Design review of a minibinder against a Saccharopolyspora SRPBCC domain-containing protein

Target sequence: MTVLDVVTDAEELTVTVTAEFAAPVQRVWQVWADRRELARWWGPPDGSTTFEQHDFRPGGQARYRTTRPDGSESRGWWQISAIDEPHRLEFEDGVTVENGVRATCFGVTHVRITLEPAEGRTRMVLLSSFSSVDQLDQMVSAGVAEGLRRKVERIEAVLPA

Starting binder sequence: GLTKKEKEEAERRKLIDKAAFSLAYIKQLGGYVESYRNLYEILKKVVYKFHPELRPELEELKALLEAKDYEAFLNLAEKIIKAMN

Co-folded model of the target and the binder:
């Protein structure tokens, strides 16, 4: 069982995913650090995702694009604030919304990943932090908790490589 | 104090923004049944209260949801959101 827990905390304004992988810490780190591996699980399962930029260093940026089967696109970005390889990554996560659709309620999400060894396995904690009750409510309503669970579960398919 | 009209416009805009956010997140994260249902319910609320001219499109959207035609669902949802802006 990959995902052990998903917790929404309305007082701390967080959603926390806890997972374990049957892989060493350095291998799990690679699914975040290598843009080609990251692209295999970060985007939606029915889309084709490419990281056009992935400056994996403190202060670096990522930019990615997903093309869905109907030809539609979505775009997202990371602003990386901290890396302590192979144990901790922190970044701001955001989406781009097309012209004519307001994104004023979309705030940015702060994400912290921690990886620790656990008896030949790796324990990952993915902590998403929001800046207001309104942002948290909107993210939960859009399905962020289940979306993160499914995204993290997809890492299992990347790990054998 | 806001007037009644100003309060209703603020509510309308908040619902439209919430729907747009939900759509963008489904496109980025991938959808599941409850994601699509949540988006439909937001659109139902704003269309019934503020945009009755879009009720035919909302009924079509409901039918696409029930048929699990999620690609067509997302395309129509986006059109409804743009029509309200």
């Amino acid at each position: 069982m990959t995902v052990l827990d998903v917790v929404t905390d309305a007082e701390e304004l967080t959603v926390t995913v806890t997972a374990e992988f049957a892989a060493p810490v350095q291998r799990v780190w690679q699914v975040w650090a290598d843009r080609r591996e990251l692209a295999r699980w970060w985007g939606p399962p029915d889309g084709s995702t490419t990281f056009e930029q992935h400056d994996f260093r403190p202060g670096g940026q990522a930019r990615y694009r997903t093309t869905r089967p109907d030809g539609s696109e979505s775009r997202g970005w990371w602003q990386i604030s901290a890396i302590d390889e192979p144990h901790r990554l922190e970044f701001e996560d955001g989406v781009t919304v097309e012209n004519g659709v307001r994104a004023t309620c979309f705030g940015v999400t702060h994400v912290r990943i921690t990886l620790e060894p656990a008896e030949g396995r790796t324990r990952m904690v993915l902590l998403s932090s929001f800046s207001s009750v309104d942002q948290l409510d909107q993210m939960v309503s859009a399905g962020v908790a289940e979306g993160l669970r499914r995204k993290v579960e997809r890492i299992e398919a990347v790990l054998p490589a | 104090g806001l007037t009644k009209k100003e309060k209703e416009e603020a509510e309308r805009r908040k619902l439209i923004d919430k729907a747009a956010f939900s759509l963008a997140y489904i496109k980025q994260l991938g959808g599941y049944v409850e994601s699509y249902r949540n988006l439909y319910e937001i659109l139902k609320k704003v269309v019934y209260k503020f945009h009755p001219e879009l009720r035919p499109e909302l009924e079509e959207l409901k039918a696409l949801l029930e048929a699990k035609d999620y690609e067509a669902f997302l395309n129509l949802a986006e059109k409804i959101i743009k029509a309200m802006n």

All structures and effects described here come from computation, and none is measured by experiment.

1. The first variant puts glutamate in place of binder Asn38 and lysine in place of Glu71. Asn38, in helix 2, hydrogen-bonds to the backbone of target Ser141, while Glu71, in helix 4, forms a salt bridge with target Arg68 near Asp46 and Asp70. Looking at these swaps, the predicted binding verdict is unfavorable. The binder cannot be placed reliably, so its new contacts are unknown and neither swap can be singled out. The starting design remains the template, the best design so far and the base for further swaps.

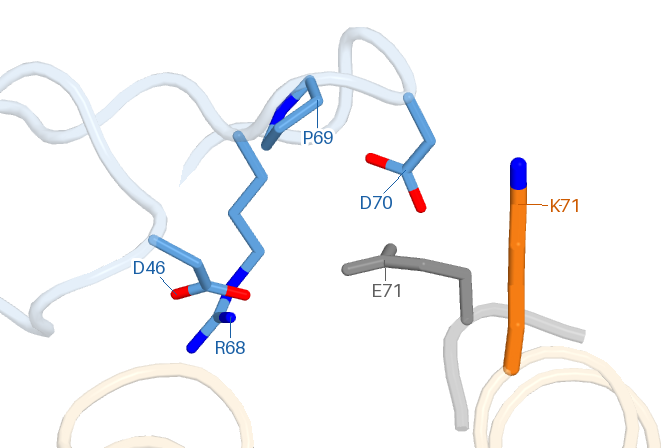
Lysine (orange) in place of binder Glu71 (gray), with target Asp46, Arg68 and Asp70 (blue). Here and below, any dashes link polar atoms that lie close in one sampled model; the text goes by what most predictions agree on, which may be fewer bonds.

2. Arginine goes in place of binder Glu71, reversing the charge that faces target Arg68, Asp46 and Asp70. Under this swap, modelled binding is essentially unaffected, and the template stays. Arg71 rests against target Asp70, and the backbone of binder Lys27 gains a hydrogen bond to target Arg68. Relief from the acidic neighbors may offset the lost salt bridge.

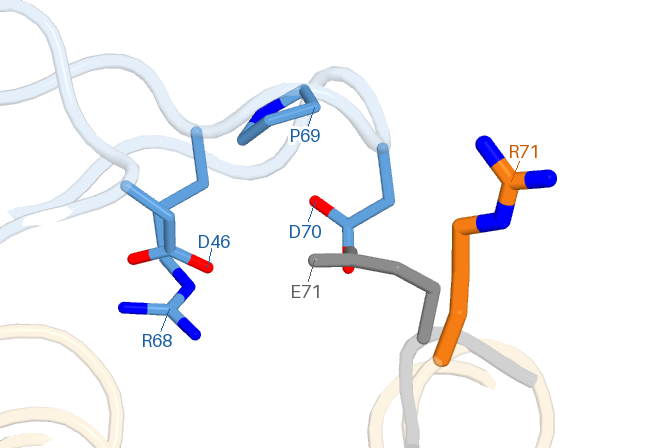
Arginine in place of binder Glu71, with target Asp46, Arg68 and Asp70.

3. Tryptophan goes in place of binder Asp17, a helix 1 residue that only grazes target Cys105. The tryptophan variant is predicted to bind the target better and becomes the template. Its ring lies against target Ala103, Cys105 and Phe106, while binder Tyr25 trades target Val144 for Val95. Covering more nonpolar surface is a likely source of the gain.

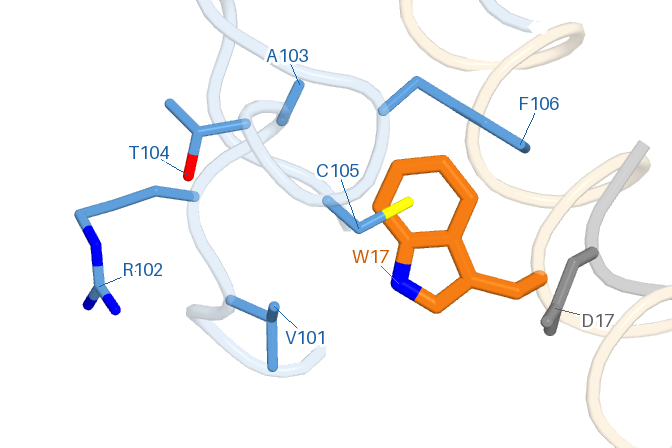
Tryptophan in place of binder Asp17, with target Ala103, Cys105 and Phe106.

4. This variant has glutamate in place of binder Tyr32, a loop residue lying against target Gly143 and Glu146, and aspartate in place of Glu71, which touches target Asp70. The pair leaves the binder's computed hold on the target tighter, and both swaps carry forward. Glu32 forms a salt bridge with target Arg150, and Asp71 forms one with target Arg68. These pairings may outweigh the like charges near both acids, though their contributions cannot be separated.

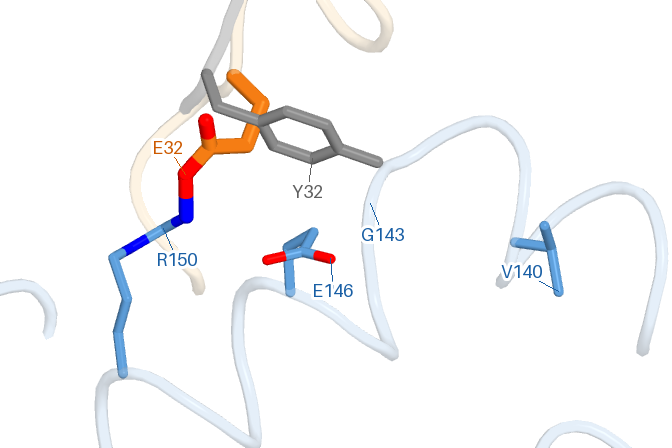
Glutamate in place of binder Tyr32, with target Gly143, Glu146 and Arg150.

5. Binder helix 1 takes tyrosine in place of Lys14 and isoleucine in place of Gln28. Lys14 hardly reaches target Asp134, whereas Gln28 contacts target Tyr64 and Val95 and hydrogen-bonds to Ser74. With the template as the baseline, the pair sharply lowers predicted affinity and is dropped. No dependable bound arrangement emerges. Isoleucine cannot make glutamine's side-chain hydrogen bond, but the cause remains open.

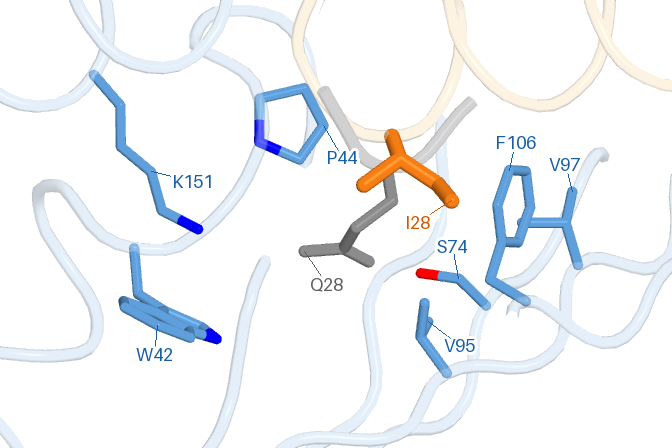
Isoleucine in place of binder Gln28, with target Ser74, Val95 and Phe106.

6. Tyrosine in place of binder Lys14, near target Asp134, now comes with methionine in place of Leu29. That helix 1 leucine sits against target Val144 and Gly147, its backbone bonded to Arg150. Looking at this pair, the computed binding verdict is strongly unfavorable, and the template stands. Tyr14 reaches target Phe106, while Met29 exchanges the leucine's contacts for target Lys151. The flexible methionine may fill this site less well than branched leucine, although it is not tested alone.

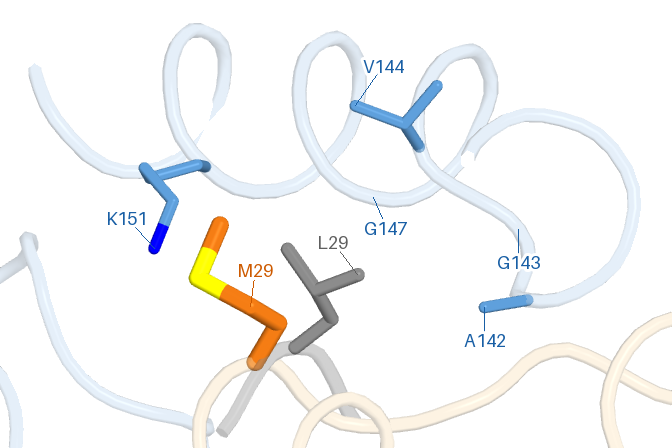
Methionine in place of binder Leu29, with target Val144, Gly147 and Lys151.

7. Isoleucine in place of binder Gln28 is paired with methionine in place of Phe73. Gln28 meets target Tyr64, Ser74 and Val95, while Phe73, in helix 4, has no lasting contact with the target. Under these swaps, predicted binding is much worse, and neither is kept. Again the placement is too uncertain to read. The swap shared with variant 5 suggests that Ile28 sits poorly in this particular template, though losing Phe73 could also disturb the binder's fold.

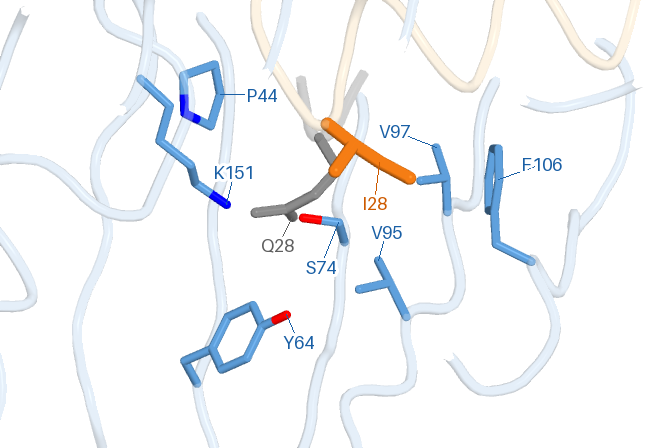
Isoleucine in place of binder Gln28, with target Tyr64, Ser74 and Val95.

8. Arginine goes in place of binder Gln28, beside target Tyr64, Ser74 and Val95, and tyrosine in place of Leu29, beside target Val144 and Gly147. This variant is expected to bind the target worse and is set aside. Arg28 forms a salt bridge with target Asp93 and hydrogen bonds to Tyr64 and the Gly94 backbone. Tyr29 spreads over a target patch that includes Met139, Val144 and Leu148. Binder Asn38, however, loses its hydrogen bonds to target Ser141, so the larger side chains may gain local contacts at the expense of fit elsewhere.

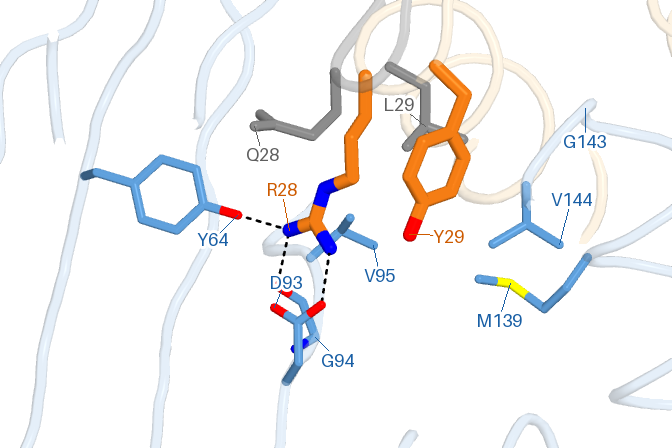
Arginine and tyrosine in place of binder Gln28 and Leu29, with target Tyr64, Asp93, Met139 and Val144.

9. The binder takes tyrosine in place of Lys14, which skims target Asp134, and serine in place of Trp17, which in this template lies on target Val97 and Cys105. The swaps leave the modelled hold on the target tighter, and both enter the template. Tyr14 leans on target Phe106 and hydrogen-bonds to Asp134, while Ser17 only brushes target Phe106. Positions 14 and 17 are about a helical turn apart, so a small residue at one may make room for a ring at the other.

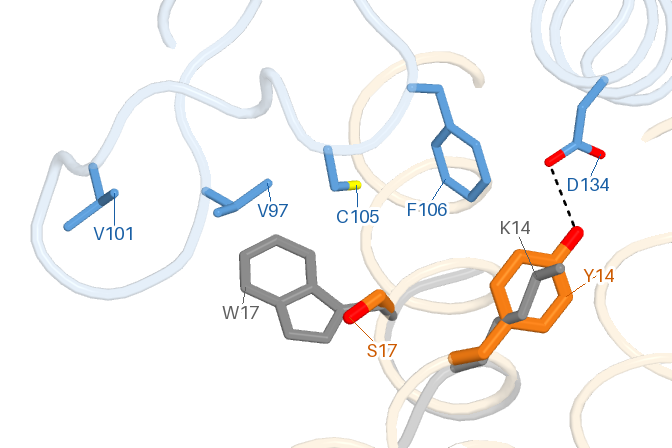
Tyrosine and serine in place of binder Lys14 and Trp17, with target Cys105, Phe106 and Asp134.

10. Leucine goes in place of binder Phe21, which contacts target Phe106, Gln138 and Met139 from helix 1, and arginine in place of Lys82, just within reach of target Glu98 from helix 4. Against the template, the pair lowers computed affinity and is not kept. Arg82 gains a salt bridge with target Glu98, but Leu21 no longer touches target Met139. An exposed charge pair probably cannot repay the lost aromatic packing.

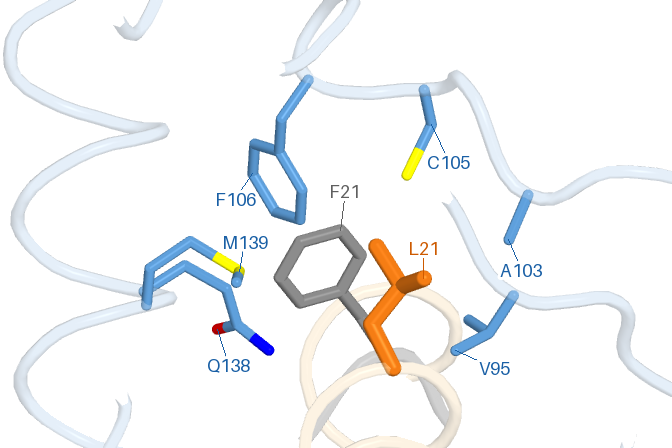
Leucine in place of binder Phe21, with target Phe106, Gln138 and Met139.

11. Arginine goes in place of binder Lys7, which sits early in helix 1 without a steady partner on the target. Looking at this swap, the predicted binding verdict is neutral, and the template keeps lysine. Arg7 finds no partner either, as seems reasonable for a charge-preserving change away from the interface.

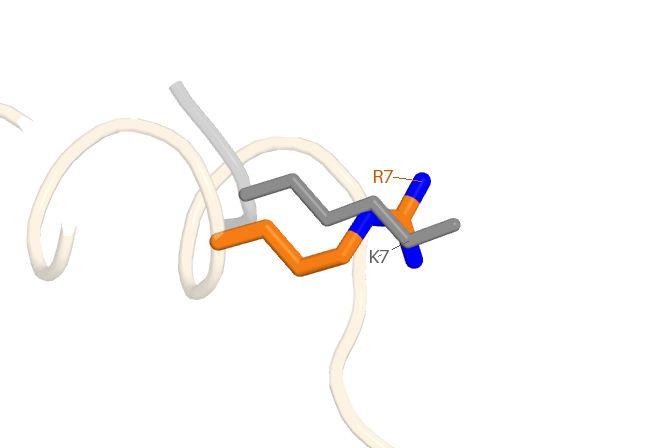
Arginine in place of binder Lys7, with no target residue near enough to draw.

12. Leucines go in place of binder Lys18 and Ala24, both in helix 1. Lys18 lies along target Phe106 and Gln138, its backbone bonded to the latter, and Ala24 touches target Val95. Under the two swaps, modelled binding is far worse, and the template is unchanged. There is no trustworthy pose to explain it. Crowding at position 24 and loss of the charge at 18 are both possible causes.

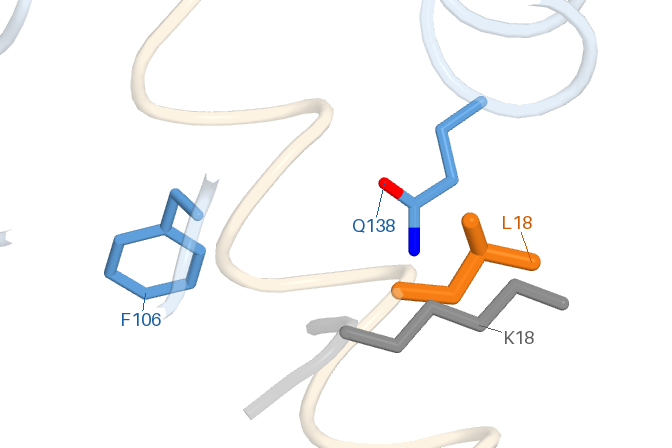
Leucine in place of binder Lys18, with target Phe106 and Gln138.

13. Lysine returns in place of binder Tyr14, which engages target Phe106 and Asp134, and valine goes in place of Tyr25, which rests on target Val95 and Met139 from helix 1. The variant is predicted to bind the target worse and is dropped. The binder shifts, leaving Lys14 without a stable contact and Val25 against target Phe106 and Ala142. Removing both rings plausibly loosens the seating of helix 1, but the share of each is unknown.

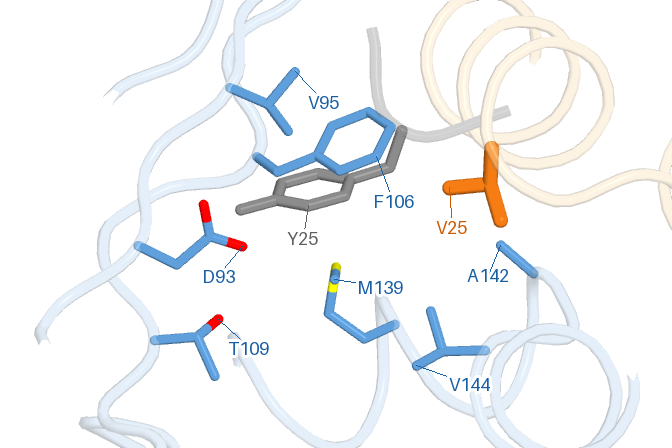
Valine in place of binder Tyr25, with target Val95, Phe106, Met139 and Ala142.

14. Arginine in place of binder Tyr25 is the only swap, at the site facing target Val95 and Met139. It leaves the predicted hold much looser than the template's, so tyrosine stays. Arg25 keeps both contacts and adds a salt bridge to target Asp93 and a hydrogen bond to Thr109, while binder Asn38 lets go of target Ser141. Holding a charge among nonpolar side chains probably costs more than the new bonds return.

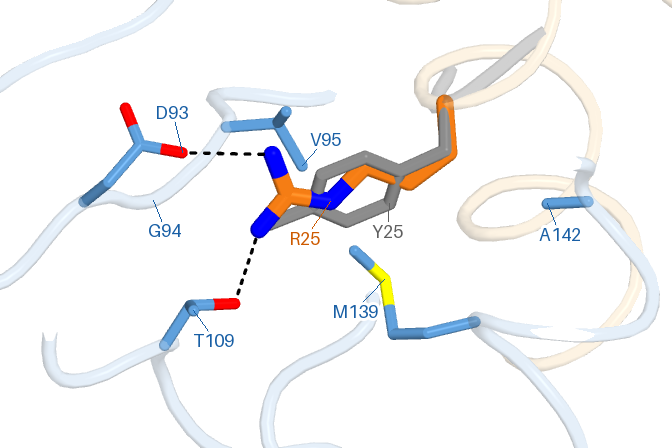
Arginine in place of binder Tyr25, with target Asp93, Val95, Thr109 and Met139.

15. Glycine goes in place of binder Glu32, here touching target Glu146, and lysine in place of Asp71, the salt-bridge partner of target Arg68. With the template as the baseline, the pair greatly lowers expected affinity and is discarded. Gly32 makes no lasting contact, Lys71 scarcely meets target Asp70, and binder Asn38 again loses target Ser141. Since a positive charge at 71 is tolerated in variant 2, a bare and more flexible loop at 32 may matter more, though the templates differ.

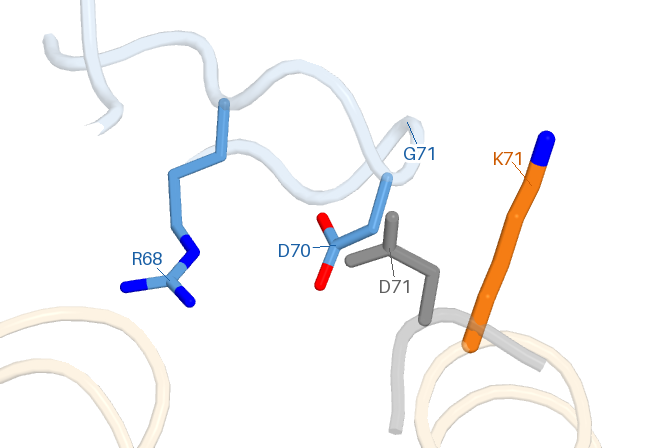
Lysine in place of binder Asp71, with target Arg68, Asp70 and Gly71.

16. Binder helix 1 takes valine in place of Ser22, which lightly touches target Gln138 and Ala142, and isoleucine in place of Gln28, which lies on target Tyr64 and Val95. Looking at this pair, the predicted binding verdict is strongly favorable, and it becomes the template. The binder settles into a shifted pose, with Val22 against target Ser141 and Ala142. Ile28 meets target Phe106 and bonds through its backbone to target Arg68, while binder Tyr14 and Lys18 both gain polar bonds to target Asp137. Given how poorly Ile28 fares in variants 5 and 7, it probably depends on Val22, on the intervening changes at 14 and 17, or on both.

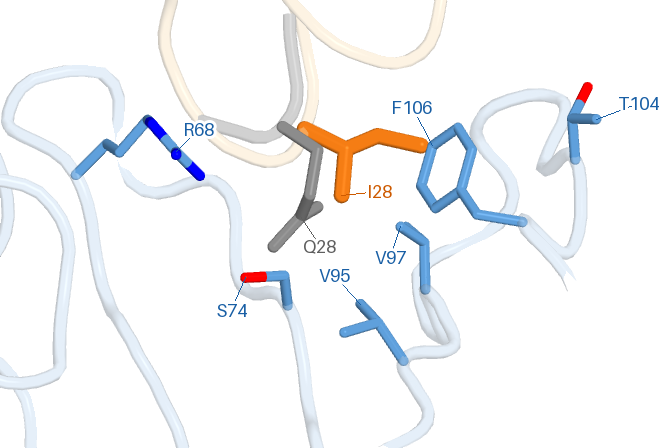
Isoleucine in place of binder Gln28, the old binder overlaid on the new pose, with target Arg68, Val95 and Phe106.

17. Tryptophan goes in place of binder Phe21, now set among target Phe106, Gln138, Met139 and Ala142, and glutamate in place of Ile28, which meets target Phe106 and Arg68. Under these swaps, computed binding is much worse, and the template holds. The pose moves again: Trp21 lacks the contact with target Ala142, as does Val22, and Glu28 lies against target Tyr64 and Val95. The bulkier ring, the charge on a largely nonpolar surface, or both may undo the previous fit.

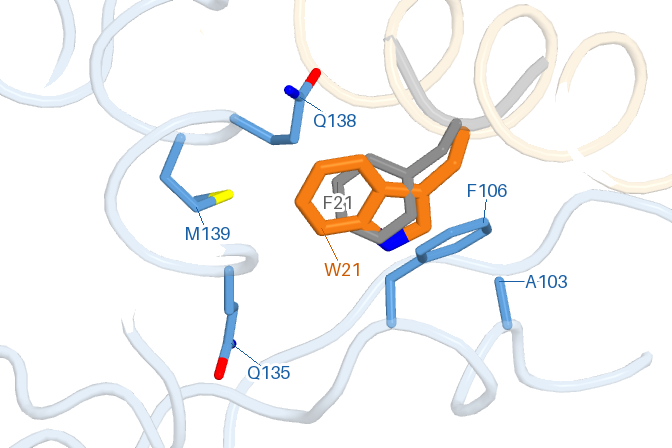
Tryptophan in place of binder Phe21, the old binder overlaid on the new pose, with target Phe106, Gln138 and Met139.

18. Leucine goes in place of binder Lys18, which forms a salt bridge with target Asp137, and methionine in place of Leu29, now lying on target Val95 and Phe106. This variant is modelled to bind the target far worse and is not adopted. Leu18 touches target Gln138 with no salt bridge, and Met29 keeps only target Val95. Either loss could explain the drop, and each swap also appears in an earlier unfavorable pair.

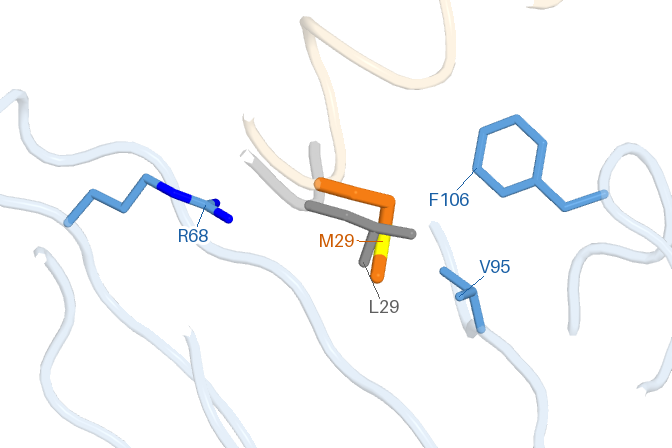
Methionine in place of binder Leu29, with target Arg68, Val95 and Phe106.

The best design overall is variant 16, which is predicted to bind far better than the starting design. It differs from the start by Tyr14, Ser17, Val22, Ile28, Glu32 and Asp71, and its interface is modelled with confidence.

Final binder sequence: GLTKKEKEEAERRYLISKAAFVLAYIKILGGEVESYRNLYEILKKVVYKFHPELRPELEELKALLEAKDYDAFLNLAEKIIKAMN

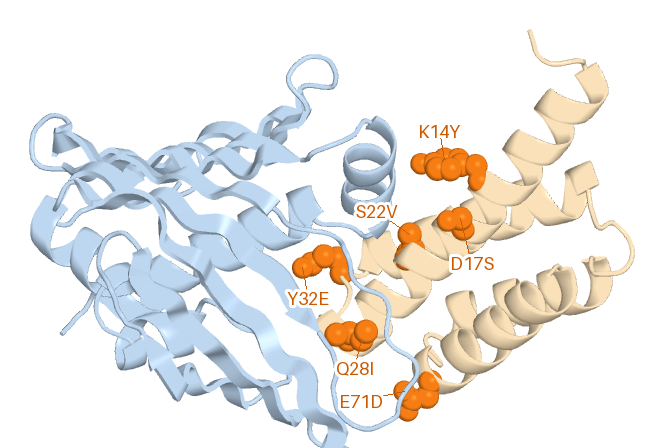
The final complex, with the target in pale blue, the binder in pale orange and the side chains changed from the start as orange spheres.

The predictions favor a binder whose first helix presents a nonpolar face to target Val95, Phe106, Met139 and Ala142. Aromatic Phe21 and Tyr25 form the center of that binder face, surrounded by small Ala24 and branched Val22, Ile28 and Leu29. Ile28 is favored only alongside Val22, and Tyr14 only alongside a small Ser17, so each pair is best kept together. Polar groups secure the edges: binder Tyr14 and Lys18 bond to target Asp137, binder Glu32 pairs with target Arg150, and binder Ser35 and Asn38 hydrogen-bond to the target backbone at Ala142 and Ser141, respectively.

The clearest swap to avoid is arginine at binder position 25. On the weaker evidence of paired swaps, the predictions also disfavor leucine or tryptophan at 21, valine at 25, a charge at 28, methionine or tyrosine at 29, leucine at 18 or 24, and glycine at 32. They favor preserving the nonpolar fit and the bond from binder Asn38 to target Ser141 over adding salt bridges at their expense.